The target was a DUF222 domain-containing protein from Nocardiaceae. Its binding site was a largely helical surface, where nonpolar and aromatic residues such as Y101, V111, L115 and V122 lay beside the charged R87, R90, E119 and D121.

Target sequence: MTVYSTDLTGLLATIKDTLGHRVAPALTDGTARQELAAVLEQLDNLTQRIAWDQAALAQTCERTEALATRLGLAPAGDVHAGVDALRARRRDVSDVLRAAYRDGAPRAGLVESVLEFSETDVAEQISVGLRAGLPI

The starting design, an 88-residue minibinder, met this surface mainly through helices 1 and 2.

Starting sequence: DYDDDLEDLINSFKEFLNPMKYVLKSDDKELKKQLKKLAKKYKKKLKQYIRNYGGPRDKYKIFEELIDLLEEEKNEEDLLKMIDILIN

Folding the sequences together gives this model.
Amino acid sequence: MTVYSTDLTGLLATIKDTLGHRVAPALTDGTARQELAAVLEQLDNLTQRIAWDQAALAQTCERTEALATRLGLAPAGDVHAGVDALRARRRDVSDVLRAAYRDGAPRAGLVESVLEFSETDVAEQISVGLRAGLPI
Amino acid sequence: DYDDDLEDLINSFKEFLNPMKYVLKSDDKELKKQLKKLAKKYKKKLKQYIRNYGGPRDKYKIFEELIDLLEEEKNEEDLLKMIDILIN
């Protein structure tokens, strides 16, 4: 779980609760109630988007740590410490990979593991477009 | 923030470069096909990102050129030199 995700989910729940329980019952105009209902739906959609972003980030963190383990890196203290920690861990992985390929043939299966990791990584939206370029 | 996401993609591509160099030197035709398919995925993501959000195209042009050379299977010696530059 990331600090980013916890803060946003809590804020959205508070806003939704206030609008649904305090503001909606005070509205008597049918158009205003319909507009508020649409806002509540948008808040639900945004909440689902944040949960999806959290799951995608967690999966990327776990795949990165699995590759780090195959490379012999010491276990991370907190695999799910957020985007900045993930980027730092990815740099450690990259440095070890560069060294492993520089001086000779890599161990059996490592090439295939890195290709599989890269195929998933490029397909995942979290490092590239999750925050900026999610389509439709 | 957008620069960070693009850098994440470039770093993912750099991690891919090491097995790319090994596979290109091998006789394994199946791995070479997997390599080219994956390189096309990186090219598509990079172009989509740059087109949608902008950014310094000159900074990442060398990665586009590398992928183009890989897809064409031309100038293998130049391709390996470019990989060595990008890795180091």
């Amino acid at each position: 779980m990331t600090v980013y995700s916890t803060d946003l989910t809590g804020l959205l729940a508070t806003i939704k609760d206030t609008l649904g329980h305090r503001v909606a019952p005070a509205l008597t105009d049918g158009t205003a109630r319909q507009e508020l209902a649409a806002v509540l739906e948008q808040l639900d959609n945004l909440t689902q988007r944040i949960a999806w972003d959290q799951a995608a980030l967690a999966q990327t963190c776990e795949r990165t740590e699995a590759l780090a383990t195959r490379l012999g890196l010491a276990p991370a203290g907190d695999v799910h410490a957020g985007v900045d920690a993930l980027r730092a861990r990815r740099r450690d992985v990259s440095d070890v990979l560069r060294a492993a390929y520089r001086d000779g043939a890599p161990r059996a299966g490592l090439v295939e593991s890195v290709l599989e990791f890269s195929e998933t990584d490029v397909a995942e939206q979290i490092s590239v477009g999750l925050r900026a370029g999610l389509p439709i | 923030d957008y620069d960070d996401d693009l850098e994440d993609l470039i770093n993912s591509f750099k991690e891919f470069l090491n097995p790319m160099k090994y596979v290109l030197k091998s006789d394994d035709k199946e791995l070479k096909k997997q390599l080219k398919k994956l390189a096309k995925k990186y090219k598509k993501k990079l172009k989509q990102y740059i087109r949608n959000y902008g950014g310094p195209r000159d900074k990442y042009k060398i990665f586009e050129e590398l992928i183009d050379l890989l897809e064409e299977e031309k100038n293998e010696e130049d391709l390996l030199k470019m990989i060595d530059i990008l890795i180091n």

All structures and binding effects here were predicted by computation, and none was measured experimentally.

## Variant 1: Y53F

Binder Y53, in helix 2, had no consistent contact with the target. Predicted binding with Y53F was indistinguishable from that of the starting design, which remained the working design. Without the hydroxyl, the ring rested on target A132, apparently too peripheral a contact to matter.

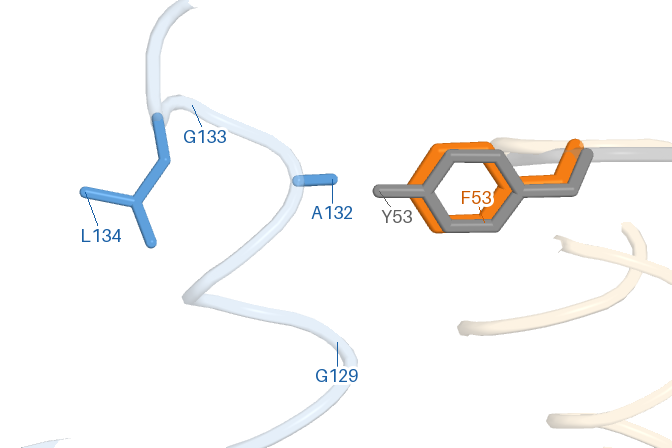
Y53F near target A132 and L134, with the old side chain gray, the new one orange and target residues blue. Only one of the repeated predictions is pictured each time, with dashes for its possible hydrogen bonds; the text counts only contacts that most of the models share.

## Variant 2: D5N+Y22L

In helix 1, D5 grazed target S127, V128 and R131, while Y22 lay against target Y101, A105, P106 and V111. Given D5N+Y22L, modelled binding dropped, and the pair was discarded. N5 only brushed target G129, and L22 lost A105. Either the missing charge or the missing ring could have been responsible.

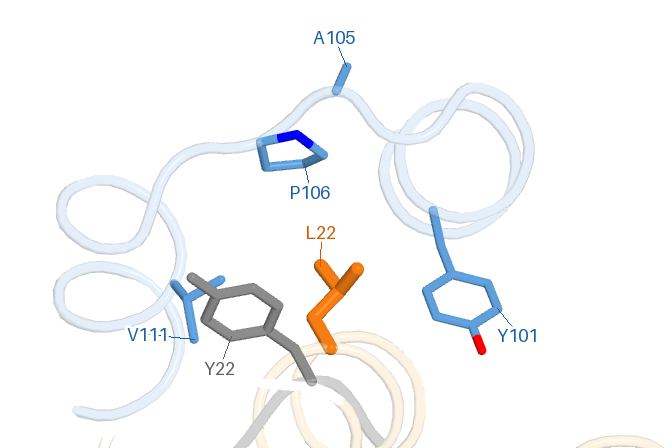
Y22L beside target Y101, A105, P106 and V111.

## Variant 3: L38A+Y53F

L38, in helix 2, sat against target L115, S118 and E119, while Y53 lacked a regular partner. L38A+Y53F hurt predicted binding severely and was rejected. The binder could no longer be placed reliably. Since Y53F alone had been neutral, the likely cause was alanine leaving a gap where leucine had covered the target helix.

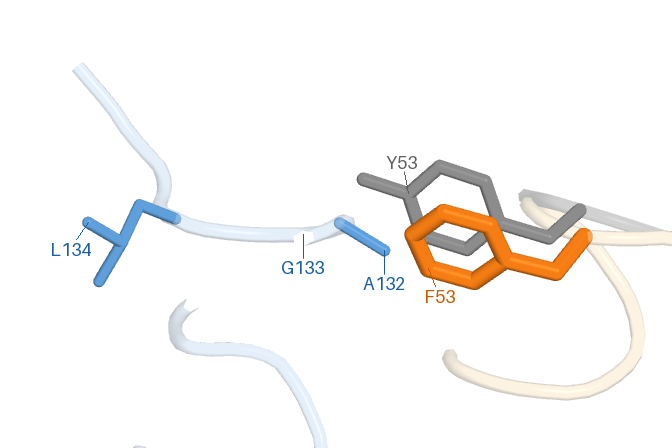
Y53F, overlaid on the earlier pose, near target A132, G133 and L134.

## Variant 4: D5S+L31F

D5 lightly touched target S127, V128 and R131, and L31, in helix 2, skimmed target E112 and L115. D5S+L31F seemed in the model to bind less strongly than the working design and was set aside. F31 reached target V111, but S5 held no lasting contact. Both variants that removed D5's charge had fared worse, though each carried another edit.

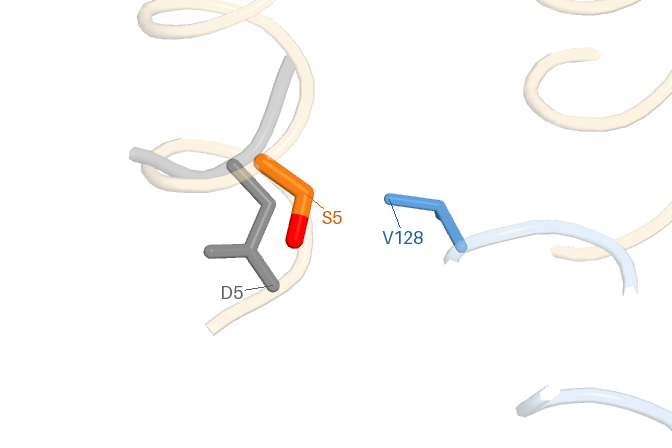
D5S near target V128, with the old binder overlaid on the new pose.

## Variant 5: N11Q+N18P

In helix 1, N11 had no stable partner and N18 leaned on target Y101. N11Q+N18P probably improved binding, by the prediction, and became the working design. The longer Q11 hydrogen-bonded to target S94, while P18 nestled against target R98 and Y101. Proline often strains a helix, but its ring may have suited this aromatic patch. The two contributions were not separated.

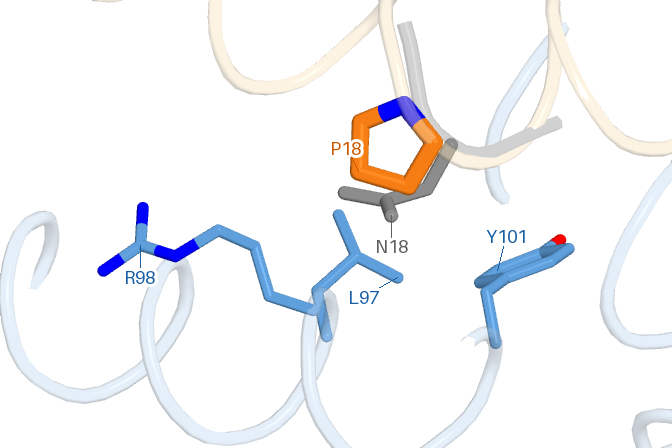
N18P beside target L97, R98 and Y101.

## Variant 6: K45R

K45, in helix 2, lay along target V122, Q125 and I126. Set against the working design, K45R was indistinguishable in computed binding and was not kept. Arginine retained the positive charge and the contact with V122, which may have been enough.

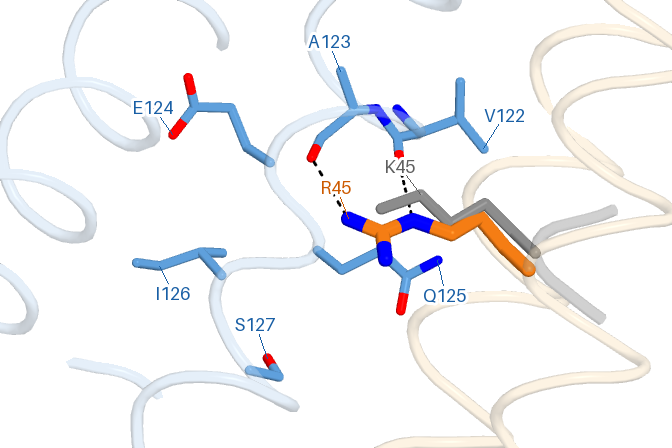
K45R alongside target V122, Q125 and I126.

## Variant 7: E15I+K45R

E15, in helix 1, formed a salt bridge with target R90 and touched target S94 and L97, but sat near the like-charged target D121. K45 lay on target V122, Q125 and I126. With E15I+K45R, predicted binding rose, and both edits were carried forward.

I15 fitted against target R90, V93 and F117, and R45 against V122 and I126. Binder Q11 traded target S94 for the backbone of R87 and packing on R90. K45R alone had been neutral, which pointed to E15I: burying a nonpolar side chain and removing repulsion plausibly outweighed the lost salt bridge.

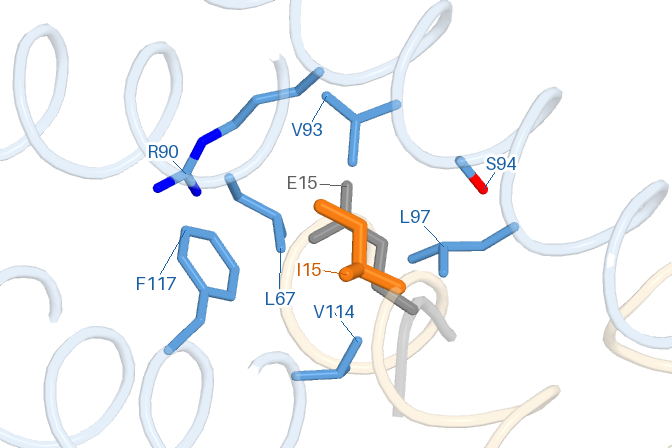
E15I among target R90, V93, L97 and F117.

## Variant 8: P19A

P19, in helix 1, contacted target Y101 and V114. The change was neutral for modelled binding, so proline stayed. A19 kept only V114, but binder I15 picked up target L97 and binder Q34 reached target L115, perhaps compensating.

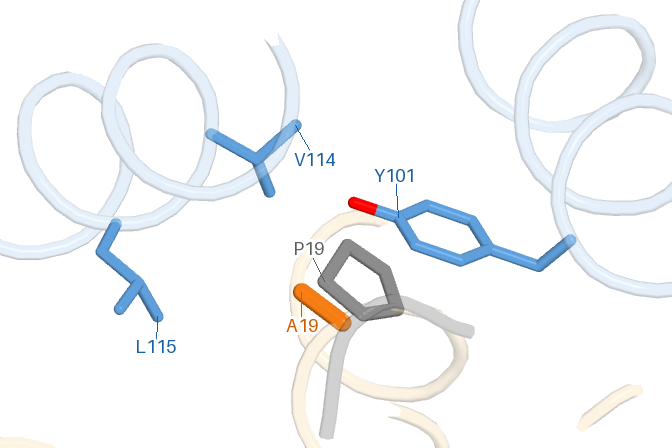
P19A near target Y101, V114 and L115.

## Variant 9: F16L

F16, in helix 1, pressed on target L115 and S118. F16L appeared in the prediction to bind more strongly and became the working design. L16 itself only grazed target V114, L115 and S118, but binder D5 gained a salt bridge with target R131, and binder Y49 met target V128. The smaller side chain may have let the whole binder settle more favorably.

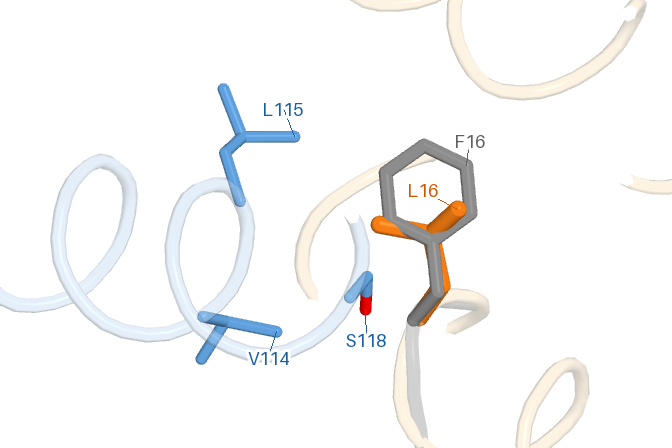
F16L facing target V114, L115 and S118.

## Variant 10: K41L+Q48E

In helix 2, K41 formed a salt bridge with target E119 and touched target V122, while Q48 skimmed target V128. K41L+Q48E probably made no difference to computed binding and was not adopted. L41 lay on target V122 and I126, and E48 on target G129 and L130. This packing may have offset the loss of the bridges to target E119 and R131.

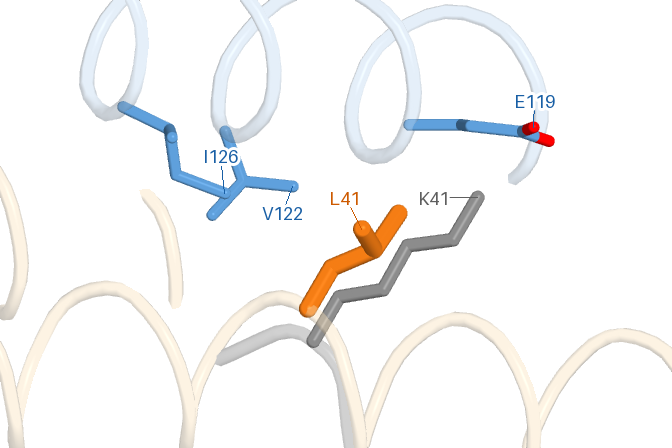
K41L beside target E119, V122 and I126.

## Variant 11: I15V+Y42M

I15 sat against target R90, V93 and F117, and Y42, in helix 2, covered target S118 and V122. The predicted binding of I15V+Y42M was far inferior, and the variant was discarded. V15 kept only F117 and M42 only V122, while binder D5 and Q11 lost their polar links to the target. Both replacements probably left space unfilled, though neither was tested alone.

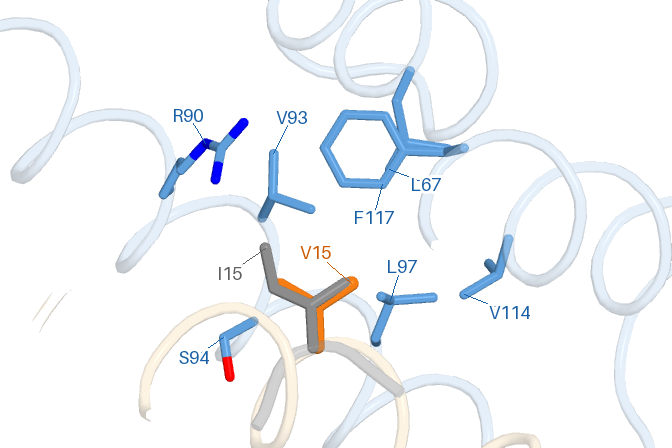
I15V among target R90, V93 and F117.

## Variant 12: K41L

K41 still paired with target E119 and rested on V122. Given K41L alone, modelled binding stayed level, and lysine was retained. Leucine again contacted target V122 and I126, suggesting that nonpolar packing could stand in for this salt bridge.

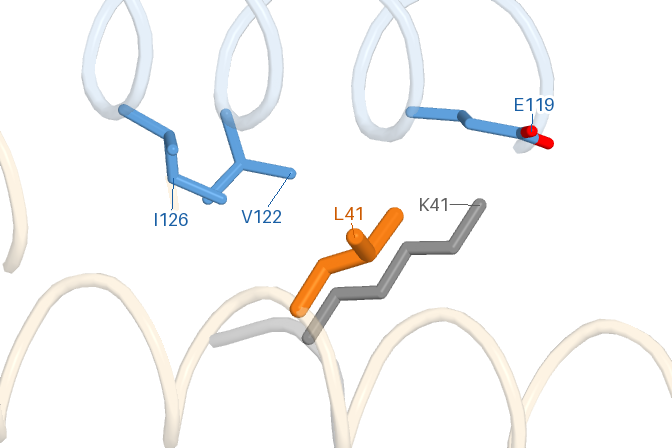
K41L with target E119, V122 and I126.

## Variant 13: K14V+L16P

In helix 1, K14 brushed target S94, and L16 lightly met target V114, L115 and S118. K14V+L16P greatly hurt predicted binding and was rejected. No dependable pose emerged. Valine is a poor helix former, and another proline just ahead of binder P18 and P19 may have distorted the helix.

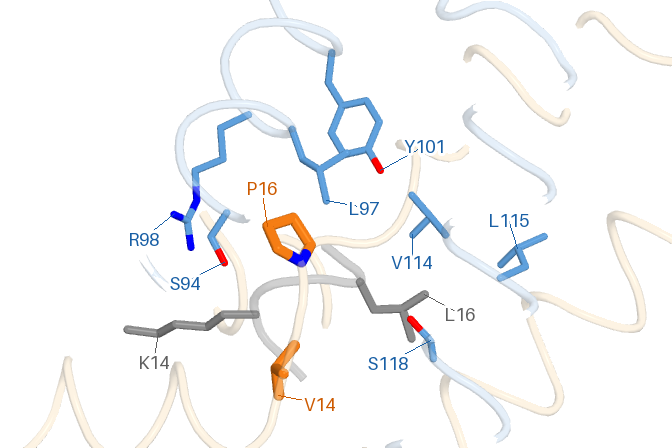
L16P and K14V near target S94, V114, L115 and S118.

## Variant 14: Q48E

Q48 made only glancing contact with target V128. Q48E seemed, as modelled, to bind about as strongly as the working design and was left out. E48 found no regular partner, so the added charge probably had little to act on.

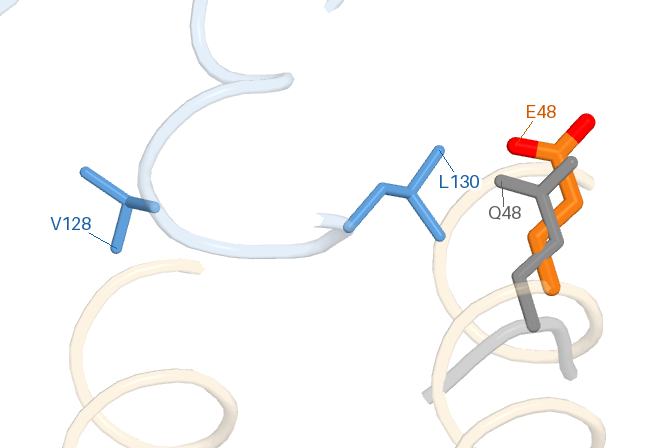
Q48E near target V128 and L130.

## Variant 15: S12K+K41R

S12, in helix 1, hydrogen-bonded to target D121, and K41 bridged to target E119. S12K+K41R probably impaired binding, according to the model, and was dropped. K12 bonded to the backbone of target D121 and E124, and R41 to that of E119, with no salt bridge from either. Binder Q11 lost target R87 and R90, and binder Y42 lost target S118, so the larger side chains may have displaced their neighbors.

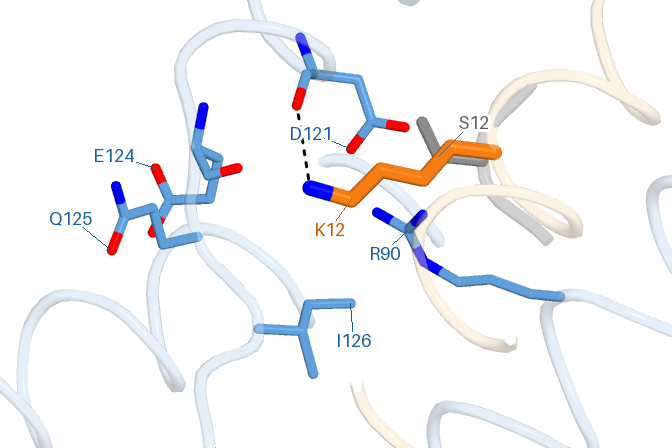
S12K near target R90, D121, E124 and I126.

## Variant 16: Y22H+N88I

Y22 lay on target Y101, P106 and V111, while the C-terminal N88 grazed target R98. Y22H+N88I was indistinguishable from the working design in predicted binding and was not retained. H22 kept Y101 and P106, suggesting that a smaller ring could serve, and I88 still only skimmed R98.

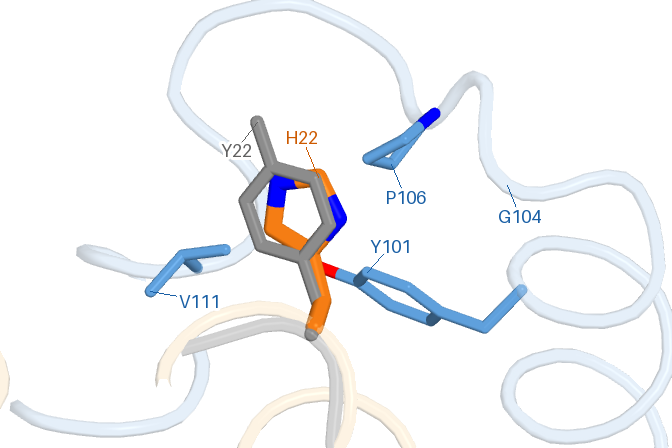
Y22H beside target Y101, P106 and V111.

## Variant 17: L16Y

L16 sat loosely against target V114, L115 and S118. With L16Y, computed binding dropped, so leucine stayed. Y16 pressed on L115 and S118 as phenylalanine had, consistent with an aromatic ring being too bulky here.

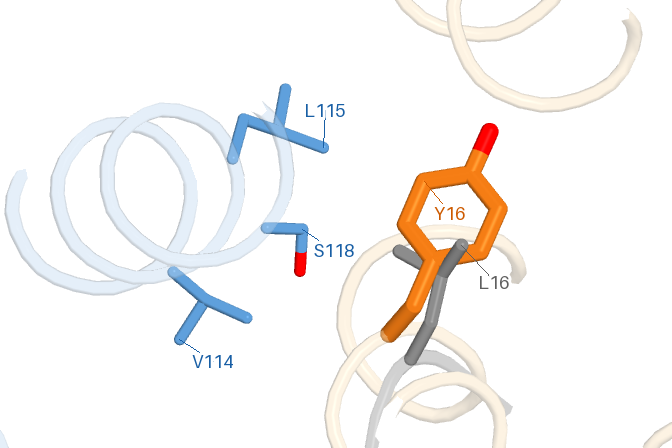
L16Y facing target V114, L115 and S118.

## The final design and what the target favored

The best design was variant 9, carrying N11Q+E15I+F16L+N18P+K45R. It was predicted to bind far better than the starting design, with a confidently modelled interface.

Final sequence: DYDDDLEDLIQSFKILLPPMKYVLKSDDKELKKQLKKLAKKYKKRLKQYIRNYGGPRDKYKIFEELIDLLEEEKNEEDLLKMIDILIN

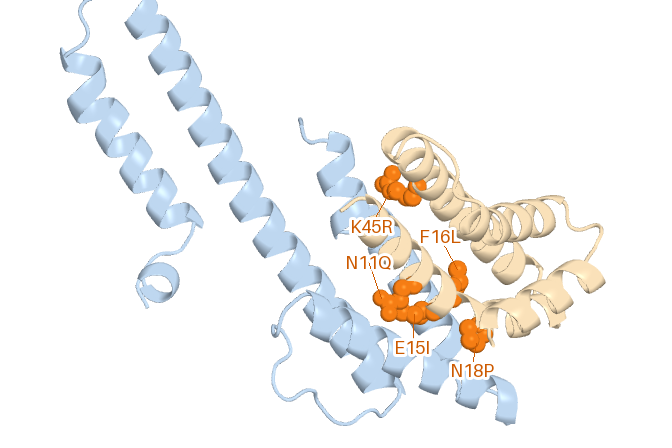
The final complex, with the target pale blue, the binder pale orange and side chains that differ from the start as orange spheres.

The predictions favored a well-fitted nonpolar core. On binder helix 1, that meant isoleucine at 15 against target V93 and F117, and leucine rather than an aromatic residue at 16. P18, P19 and Y22 gathered around target Y101, with alanine tolerated at 19 and histidine at 22. On helix 2, L38 and Y42 covered the target stretch from L115 to V122.

Around this core, the favored design placed binder D5 and D8 opposite target R131 and R87, Q11 at the R87 backbone, and a small S12 at target D121. Binder position 41 accepted lysine or leucine, 45 accepted lysine or arginine, and the edits at 48 and 53 mattered little.

The predictions argued against shrinking binder L38 or placing a ring at 16. On the evidence of paired edits only, they also disfavored trimming I15 and Y42, enlarging S12 and K41, neutralizing D5, and introducing valine and proline at 14 and 16.